Side-chain changes in a minibinder against the signal recognition particle 19 kDa protein

The target surface that the binder covers is made of strands and neighbouring loops, with a few helix residues, and it mixes basic side chains with exposed nonpolar and aromatic ones. It belongs to the signal recognition particle 19 kDa protein of an unclassified Methanosphaera, and the binder is a helical miniprotein of 71 residues.

Target sequence: MKTIIWPVYINSEHTRGEGRRLSIEESVKDPKVREISQVLRKQKIEHQVEHSKSYPGSWWENSGYIIAERDDMTKIEFLRMIARLVKSSRITDKN

Starting binder sequence: GKMLNYDEMEIMFMEDFEEHADALRAQGDMRRFRRMRERYDRIFKEIERYVAANGGYISEELLLKYLKEAQ

The predicted pose of the binder on its target:
Amino acid sequence: MKTIIWPVYINSEHTRGEGRRLSIEESVKDPKVREISQVLRKQKIEHQVEHSKSYPGSWWENSGYIIAERDDMTKIEFLRMIARLVKSSRITDKN
Amino acid sequence: GKMLNYDEMEIMFMEDFEEHADALRAQGDMRRFRRMRERYDRIFKEIERYVAANGGYISEELLLKYLKEAQ
């Protein structure tokens, strides 16, 4: 099924009122749609990126968003997986 | 009427916001853009509460009424 993913959903630098859906500990500092797309591609998850779009609660950022094909996983589990993979990707890229 | 789950609602809502927000942002009307996005943000949170209280669903008819209120 199609699922919309805003970077703010997993962004530790935003409040829940601004759009964050995960705890700060589960979240990633300033995640980018490019990073989310990269981890989805590695997981062979179909998706498309929409650039220059703003989430209503954090309108001052043109973060873009992703539409992804999600299987039986819940939305929150899906977001947690993406956040973990982005964090892992940042560690790997550092080395 | 057609019943929508959270994901279907979220996609419809955000697509509606983008359609209206892009027009105002392109025109450079930031004051109207700010007011509109504040309405959309408030209405989205209201819809989320409704969906949670309604077993995870909302009718398409009711969602369209909320969207009209946000516009």

Every structure and effect described here comes from a model's prediction of the interface, and none is measured. Each design alters the best design so far, beginning with the starting binder.

The first design carries Asp7Phe, in the binder's first helix, and is less likely to bind, by the model. The change trades a small acidic side chain for a large nonpolar ring. Neither version is placed reliably on the target, so no contacts explain the difference. Asp7 stays.

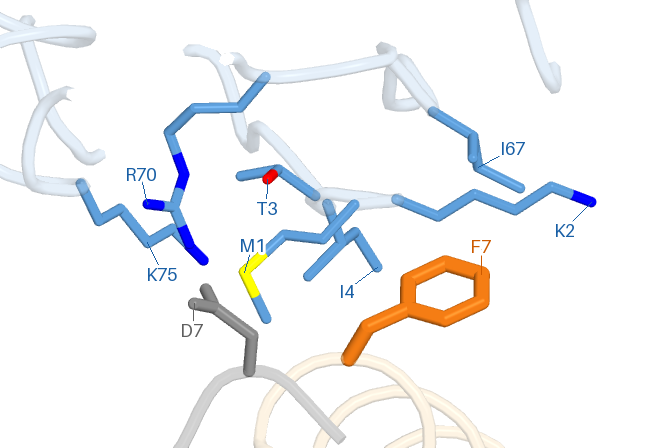
Asp7Phe, with the old side chain in gray, the new one in orange, and target residues including Thr3, Arg70 and Lys75 in blue. Throughout, dashed lines are the polar contacts of just the one model drawn; the description keeps to bonds found in a majority of the models.

Phe17Tyr, also in the first helix, makes binding far more likely in the model. The binder now takes a defined position, with its Tyr17 resting against target Pro56. Aromatic rings pair well with proline, but phenylalanine has a ring too, so this contact does not show why the added hydroxyl matters so much. The change is carried forward.

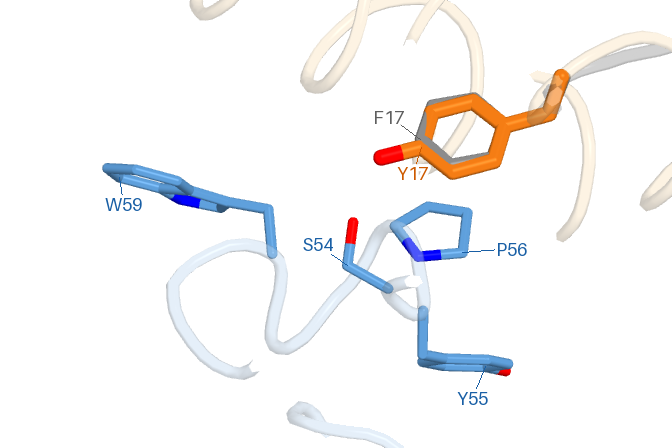
Phe17Tyr beside target Ser54, Tyr55, Pro56 and Trp59.

With Glu10Asp, the model finds the design far less likely to bind. Glu10, in the binder's first helix, lies against target Ile4 and Tyr9, hydrogen bonds to that tyrosine, and forms salt bridges with target Arg21 and Lys75. With aspartate, the binder's placement becomes uncertain. The charge is the same but the side chain is one carbon shorter, which suggests that reach matters here. Glu10 is retained.

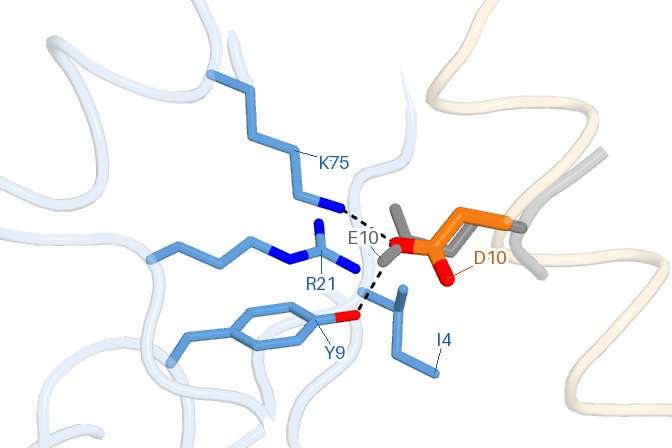
Glu10Asp among target Ile4, Tyr9, Arg21 and Lys75.

Lys45Asp, in the second helix, sharply lowers the predicted chance of binding. The lysine only grazes target Gly17, and the aspartate has no consistent partner. Elsewhere, binder Asp7 loses contact with target Met1, binder Asp22 loses its salt bridge to target Lys53, and binder Arg34 leaves target Trp59. These scattered losses suggest that reversing the charge shifts how the whole binder sits, and the change is dropped.

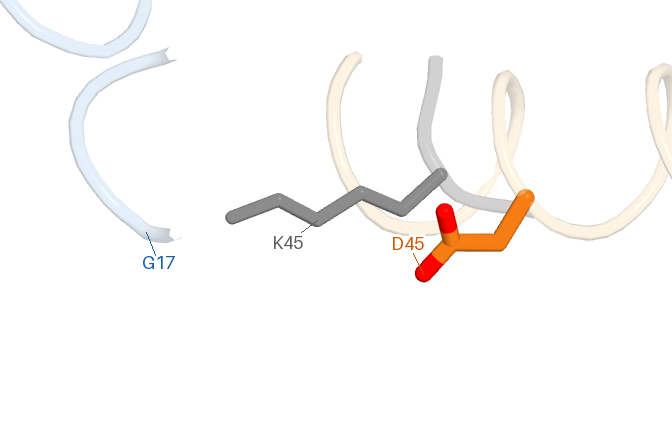
Lys45Asp near target Gly17.

The Glu10Thr design is far less likely to bind, by the model, and is set aside. No dependable arrangement of the complex remains to replace the glutamate's hydrogen bond and salt bridges. Threonine is short, uncharged and less suited to a helix. Taken with the aspartate result, this points to a need for a carboxylate on a side chain long enough to reach target Arg21 and Lys75.

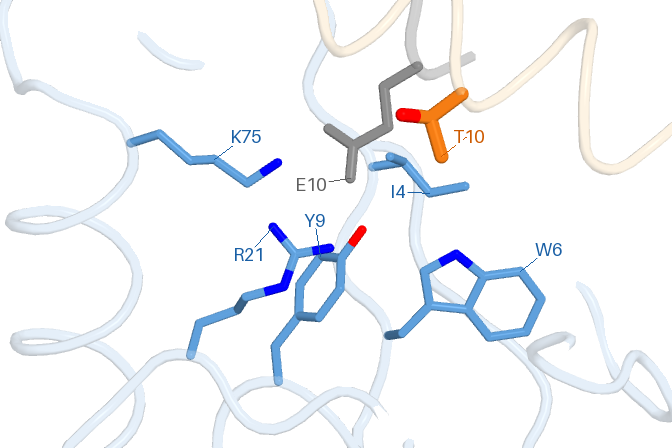
Glu10Thr with target Ile4, Trp6, Tyr9, Arg21 and Lys75.

Met14Ile, in the first helix, leaves the design much less likely to bind in the prediction. The methionine lies against a nonpolar patch formed by target Ile4, Trp6, Tyr55 and Pro56, whereas the isoleucine version cannot be positioned with confidence. Both residues are hydrophobic, so shape is the probable cause: a flexible, unbranched chain can fit among rings where a shorter, branched one may not. Met14 is kept.

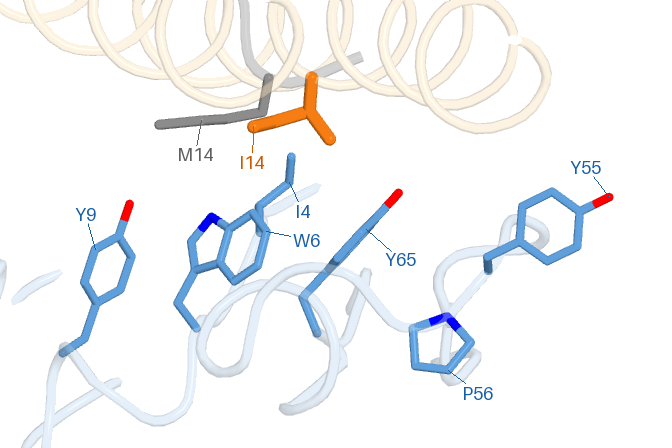
Met14Ile with target Ile4, Trp6, Tyr55, Pro56 and their neighbours.

Glu18Asn gives a design that the model considers more likely to bind. At this first-helix position, glutamate lies against target Lys53 and Tyr65. Asparagine keeps the lysine contact, gives up the tyrosine, and hydrogen bonds to the backbone of target Ser54. An amide can donate a hydrogen bond as well as accept one, which may suit this loop better than a negative charge. This becomes the best design so far.

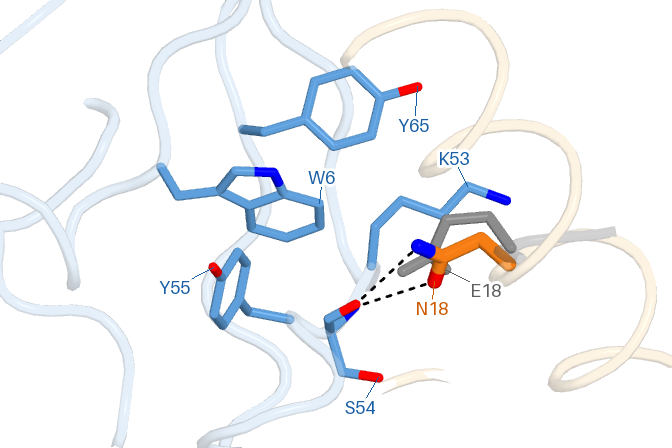
Glu18Asn alongside target residues including Lys53, Ser54 and Tyr65.

After Tyr17Thr, binding is predicted to be far less likely. The ring that rests on target Pro56 is gone, and the binder no longer has a clear position on the target. Lost packing may contribute, as may the poor fit of a branched side chain in a helix. Tyr17 remains in the binder.

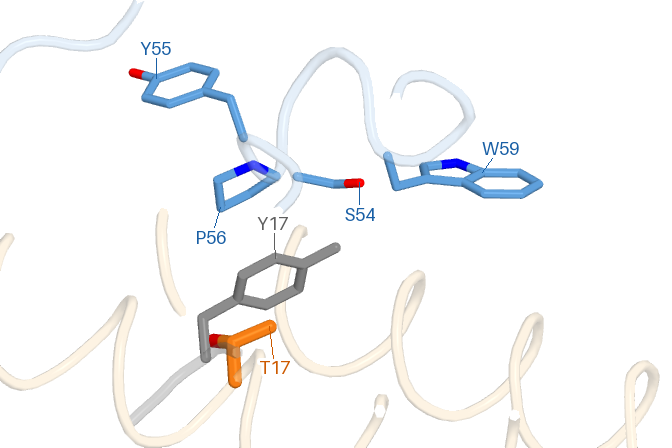
Tyr17Thr beside target Ser54, Tyr55, Pro56 and Trp59.

Asp7Tyr makes the design far less likely to bind, by the model. In the best design so far, Asp7 touches and hydrogen bonds to target Thr3 and forms salt bridges with target Arg70 and Lys75. Tyrosine replaces these polar links with packing against target Lys2, Thr3, Ile4 and Ile67. Binder Asn18 gains a hydrogen bond to target Ser54 and binder Arg37 meets target Pro56, but binder Tyr6 and Glu10 both lose their bonds to target Arg21, and Glu10 stops packing against target Tyr9. The added packing apparently cannot make up for the lost charge pairs, and the change is not kept.

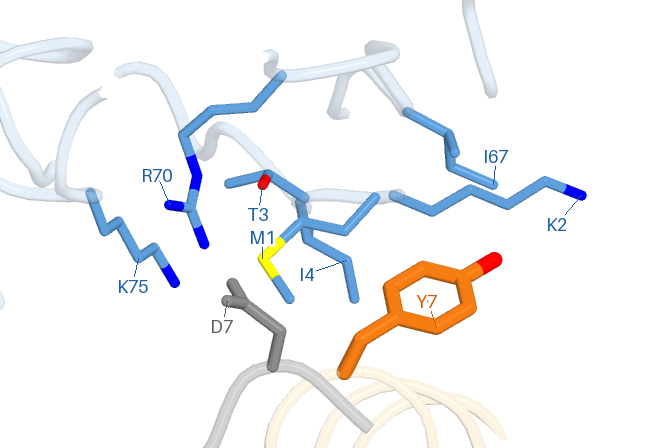
Asp7Tyr with target residues including Lys2, Thr3, Ile4, Ile67, Arg70 and Lys75.

The model also rates Asp7Asn as much less likely to bind. Asparagine is nearly the size of aspartate but neutral, and it only brushes target Met1, Lys2, Thr3, Arg70 and Lys75. Binder Ile11 also loses contact with target Thr3. Since phenylalanine, tyrosine and asparagine all fall short, the negative charge appears to be what this position needs, and Asp7 stays.

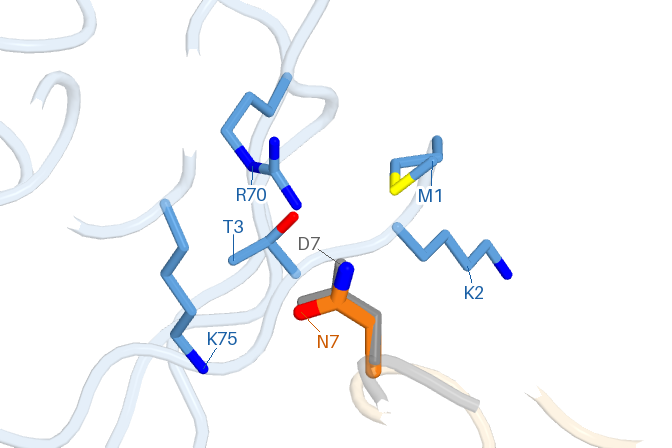
Asp7Asn among target Met1, Lys2, Thr3, Arg70 and Lys75.

Phe33Leu, in the second helix, raises the modelled likelihood of binding. Neither side chain touches the target consistently, so the contacts do not explain the gain. Leucine is smaller and favors helices, and an effect on the binder's own fold is possible. The change joins Phe17Tyr/Glu18Asn in the best design so far.

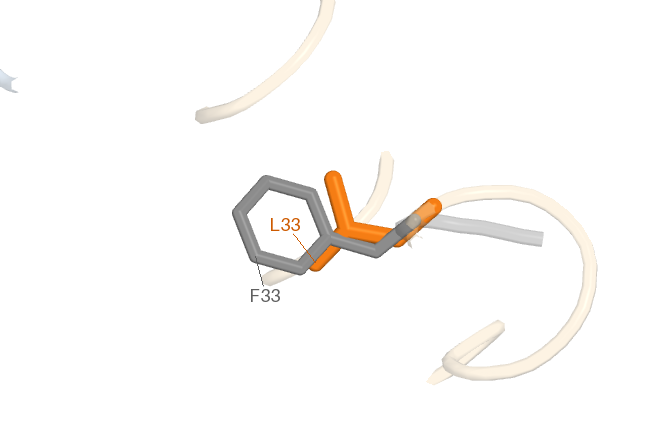
Phe33Leu, with no target residue close enough to be drawn.

With Tyr40Leu, also in the second helix, the design is far less likely to bind in the model. The tyrosine makes only glancing contact with target Pro56, and leucine makes none that persists. So small a loss does not account for so large an effect, although the ring might also support the packing between the binder's helices. Tyr40 is retained.

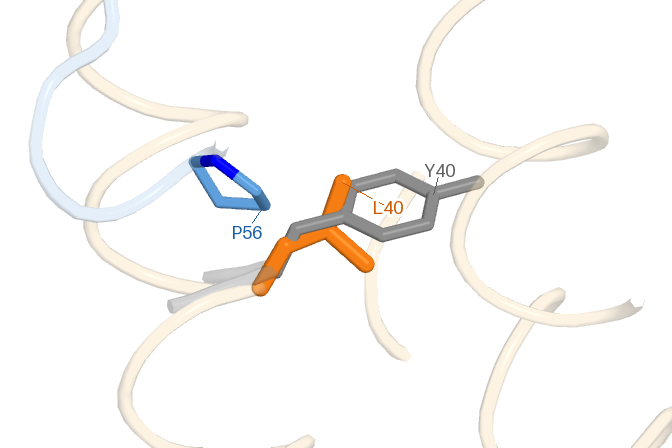
Tyr40Leu near target Pro56.

Asp41Asn, at the next position along, makes binding less likely in the prediction. Aspartate sits against target Pro56, while asparagine only skims that proline and target Gly57. Binder Lys45 also loses a hydrogen bond to the backbone of target Gly17. The aspartate may help orient this lysine, one helical turn away, and it is kept.

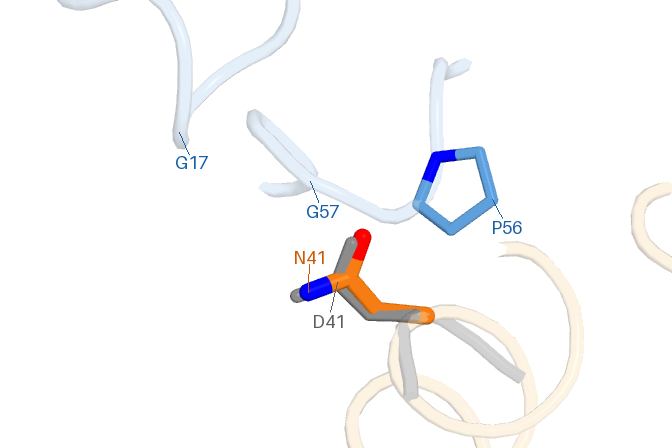
Asp41Asn with target Gly17, Pro56 and Gly57.

The Ile11Met design is less likely to bind, by the model. From the first helix, isoleucine covers the target's strand residues Lys2, Thr3, Ile4 and Ile67, of which methionine keeps only Lys2 and Ile67. New contacts of binder Tyr6 with target Arg21 and binder Tyr17 with target Tyr55 do not offset this. A compact, branched side chain seems to fit the strand surface better, so Ile11 stays.

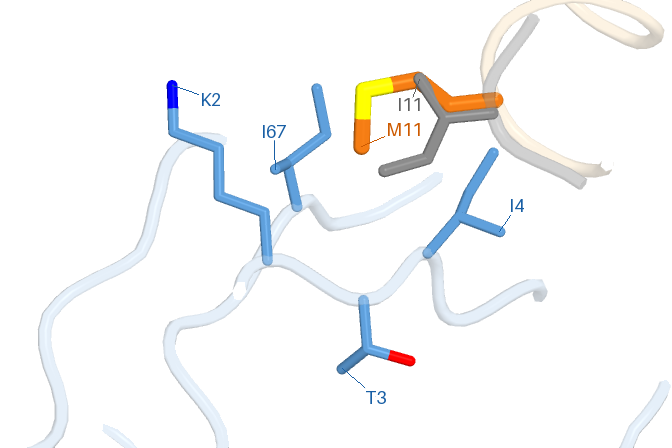
Ile11Met beside target Lys2, Thr3, Ile4 and Ile67.

Asn18Gln leaves the predicted likelihood of binding about the same. Glutamine preserves both the contact with target Lys53 and the hydrogen bond to the backbone of target Ser54, while binder Tyr6 gains packing against target Arg21. Glutamine is as long as the original glutamate, which suggests that the amide matters more here than length. The best design so far keeps Asn18.

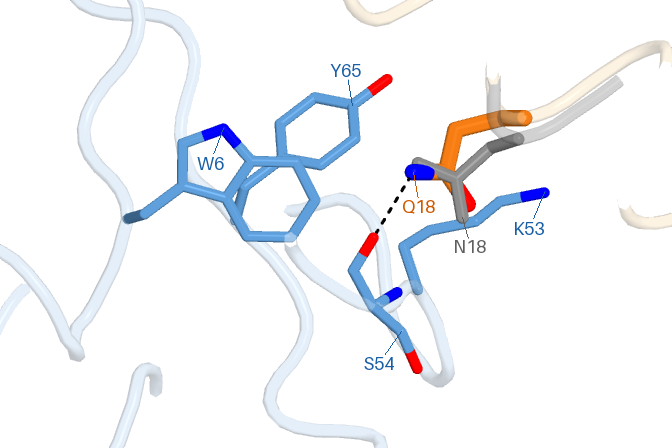
Asn18Gln with target Trp6, Lys53, Ser54 and Tyr65.

Arg37Ser, in the second helix, makes the design far more likely to bind, by the model. Both side chains lie against target Trp59, and the differences appear elsewhere. Binder Arg25 now hydrogen bonds to target Ser54 and to the backbone of target Trp59, and binder Leu33 reaches the same tryptophan, although binder Glu10 loses its packing against target Tyr9. Removing a long, charged side chain plausibly lets the surrounding residues settle around this target loop. The change is carried forward.

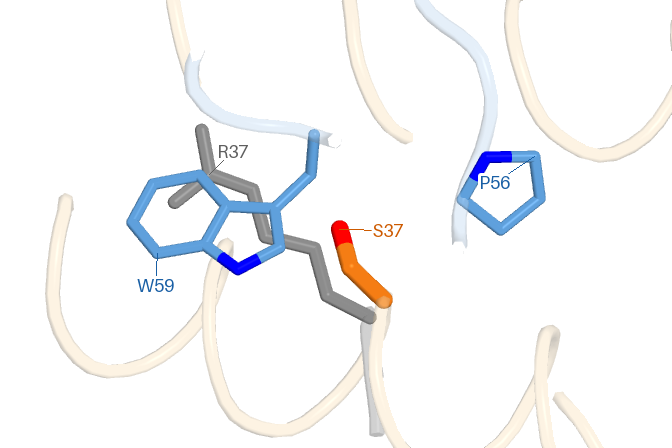
Arg37Ser beside target Pro56 and Trp59.

Tyr17Ala lowers the computed chance of binding and is not adopted. Alanine scarcely reaches target Pro56, where the tyrosine ring rests, though binder Glu10 regains its packing against target Tyr9. The binder keeps a defined position, as it does not with phenylalanine or threonine here. Tyrosine thus seems helpful without being essential in this design, perhaps because alanine suits a helix or because the other retained changes add support.

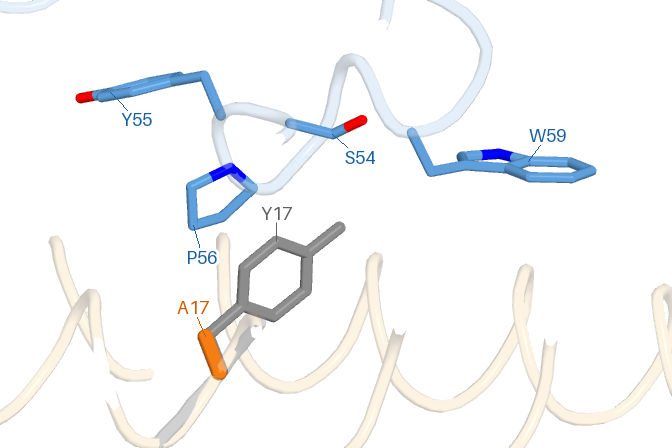
Tyr17Ala with target Ser54, Tyr55, Pro56 and Trp59.

With Asp41Leu, the model finds binding neither clearly more nor clearly less likely. Aspartate now lies against target Pro56 and Gly57, whereas leucine meets target Tyr55 and Gly57. Binder Ser37 picks up contact with the proline, and binder Lys45 loses its hydrogen bond to the backbone of target Gly17. The gains and losses may roughly cancel, and Asp41 remains.

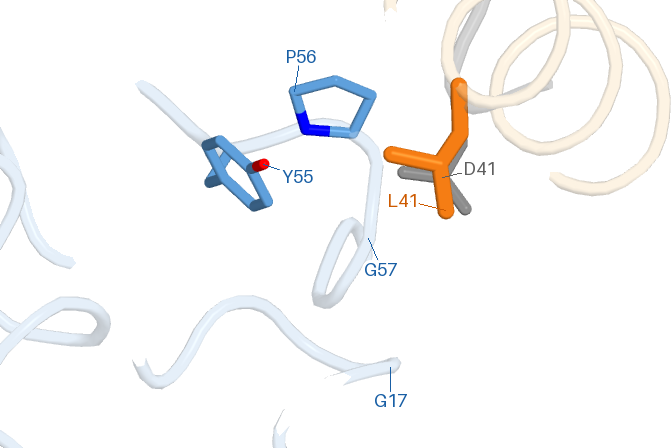
Asp41Leu among target Gly17, Tyr55, Pro56 and Gly57.

Asp41Asn, now made in the binder carrying Ser37, is about as likely to bind as the best design so far, by the model. Asparagine keeps the contacts with target Pro56 and Gly57 and hydrogen bonds to the backbone of target Gly17, as binder Lys45 loses its own bond there. This exchange may explain why a change that is unfavorable alongside Arg37 is neutral alongside Ser37. Asp41 is kept.

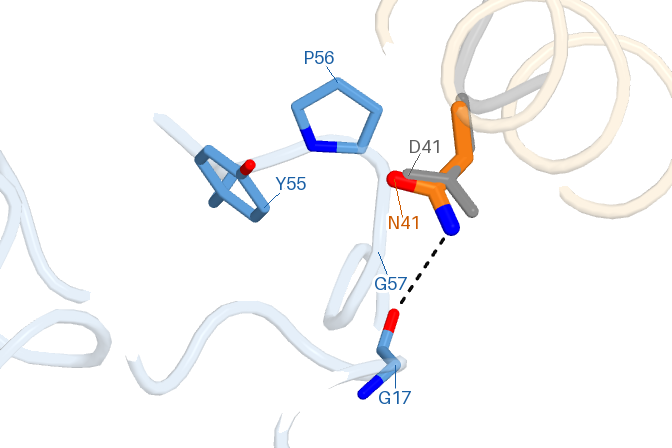
Asp41Asn beside target Gly17, Tyr55, Pro56 and Gly57.

The best design overall is Phe17Tyr/Glu18Asn/Phe33Leu/Arg37Ser. The model finds it far more likely to bind than the starting binder and predicts its interface with confidence.

Final binder sequence: GKMLNYDEMEIMFMEDYNEHADALRAQGDMRRLRRMSERYDRIFKEIERYVAANGGYISEELLLKYLKEAQ

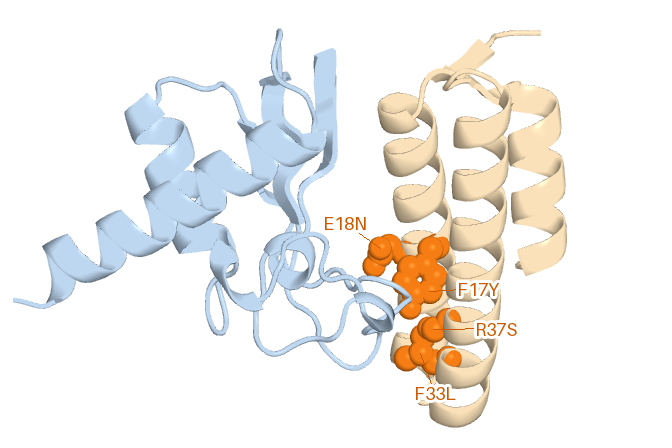
The whole final complex, with the target in pale blue, the binder in pale orange and the side chains that differ from the start as orange spheres.

Against this target, the predictions favor a first helix that sets acidic side chains beside closely fitted nonpolar ones. Binder Asp7 pairs with target Arg70 and Lys75, and binder Glu10 reaches target Tyr9, Arg21 and Lys75. Branched Ile11 suits the target's strands, while flexible Met14 suits the patch around target Trp6 and Tyr55, and neither residue substitutes well for the other. Further along, the model prefers tyrosine at binder position 17, against target Pro56, and an amide of either length at position 18, bonded to the backbone of target Ser54.

In the second helix, the predictions favor leucine at position 33 and a small serine at position 37, both against target Trp59, together with Tyr40 by target Pro56 and Lys45 by target Gly17. Position 41 accepts aspartate, asparagine or leucine once Ser37 is present. Binder Tyr6 and Glu48 also engage target Arg21, and binder Asp22, Arg25 and Arg34 meet the target loop from Lys53 to Trp59, but no change tests these directly. The choices to avoid, by the model, are a neutral residue at binder position 7, a shorter one at 10, isoleucine at 14, replacement of the tyrosines at 17 or 40, arginine at 37 and a reversed charge at 45.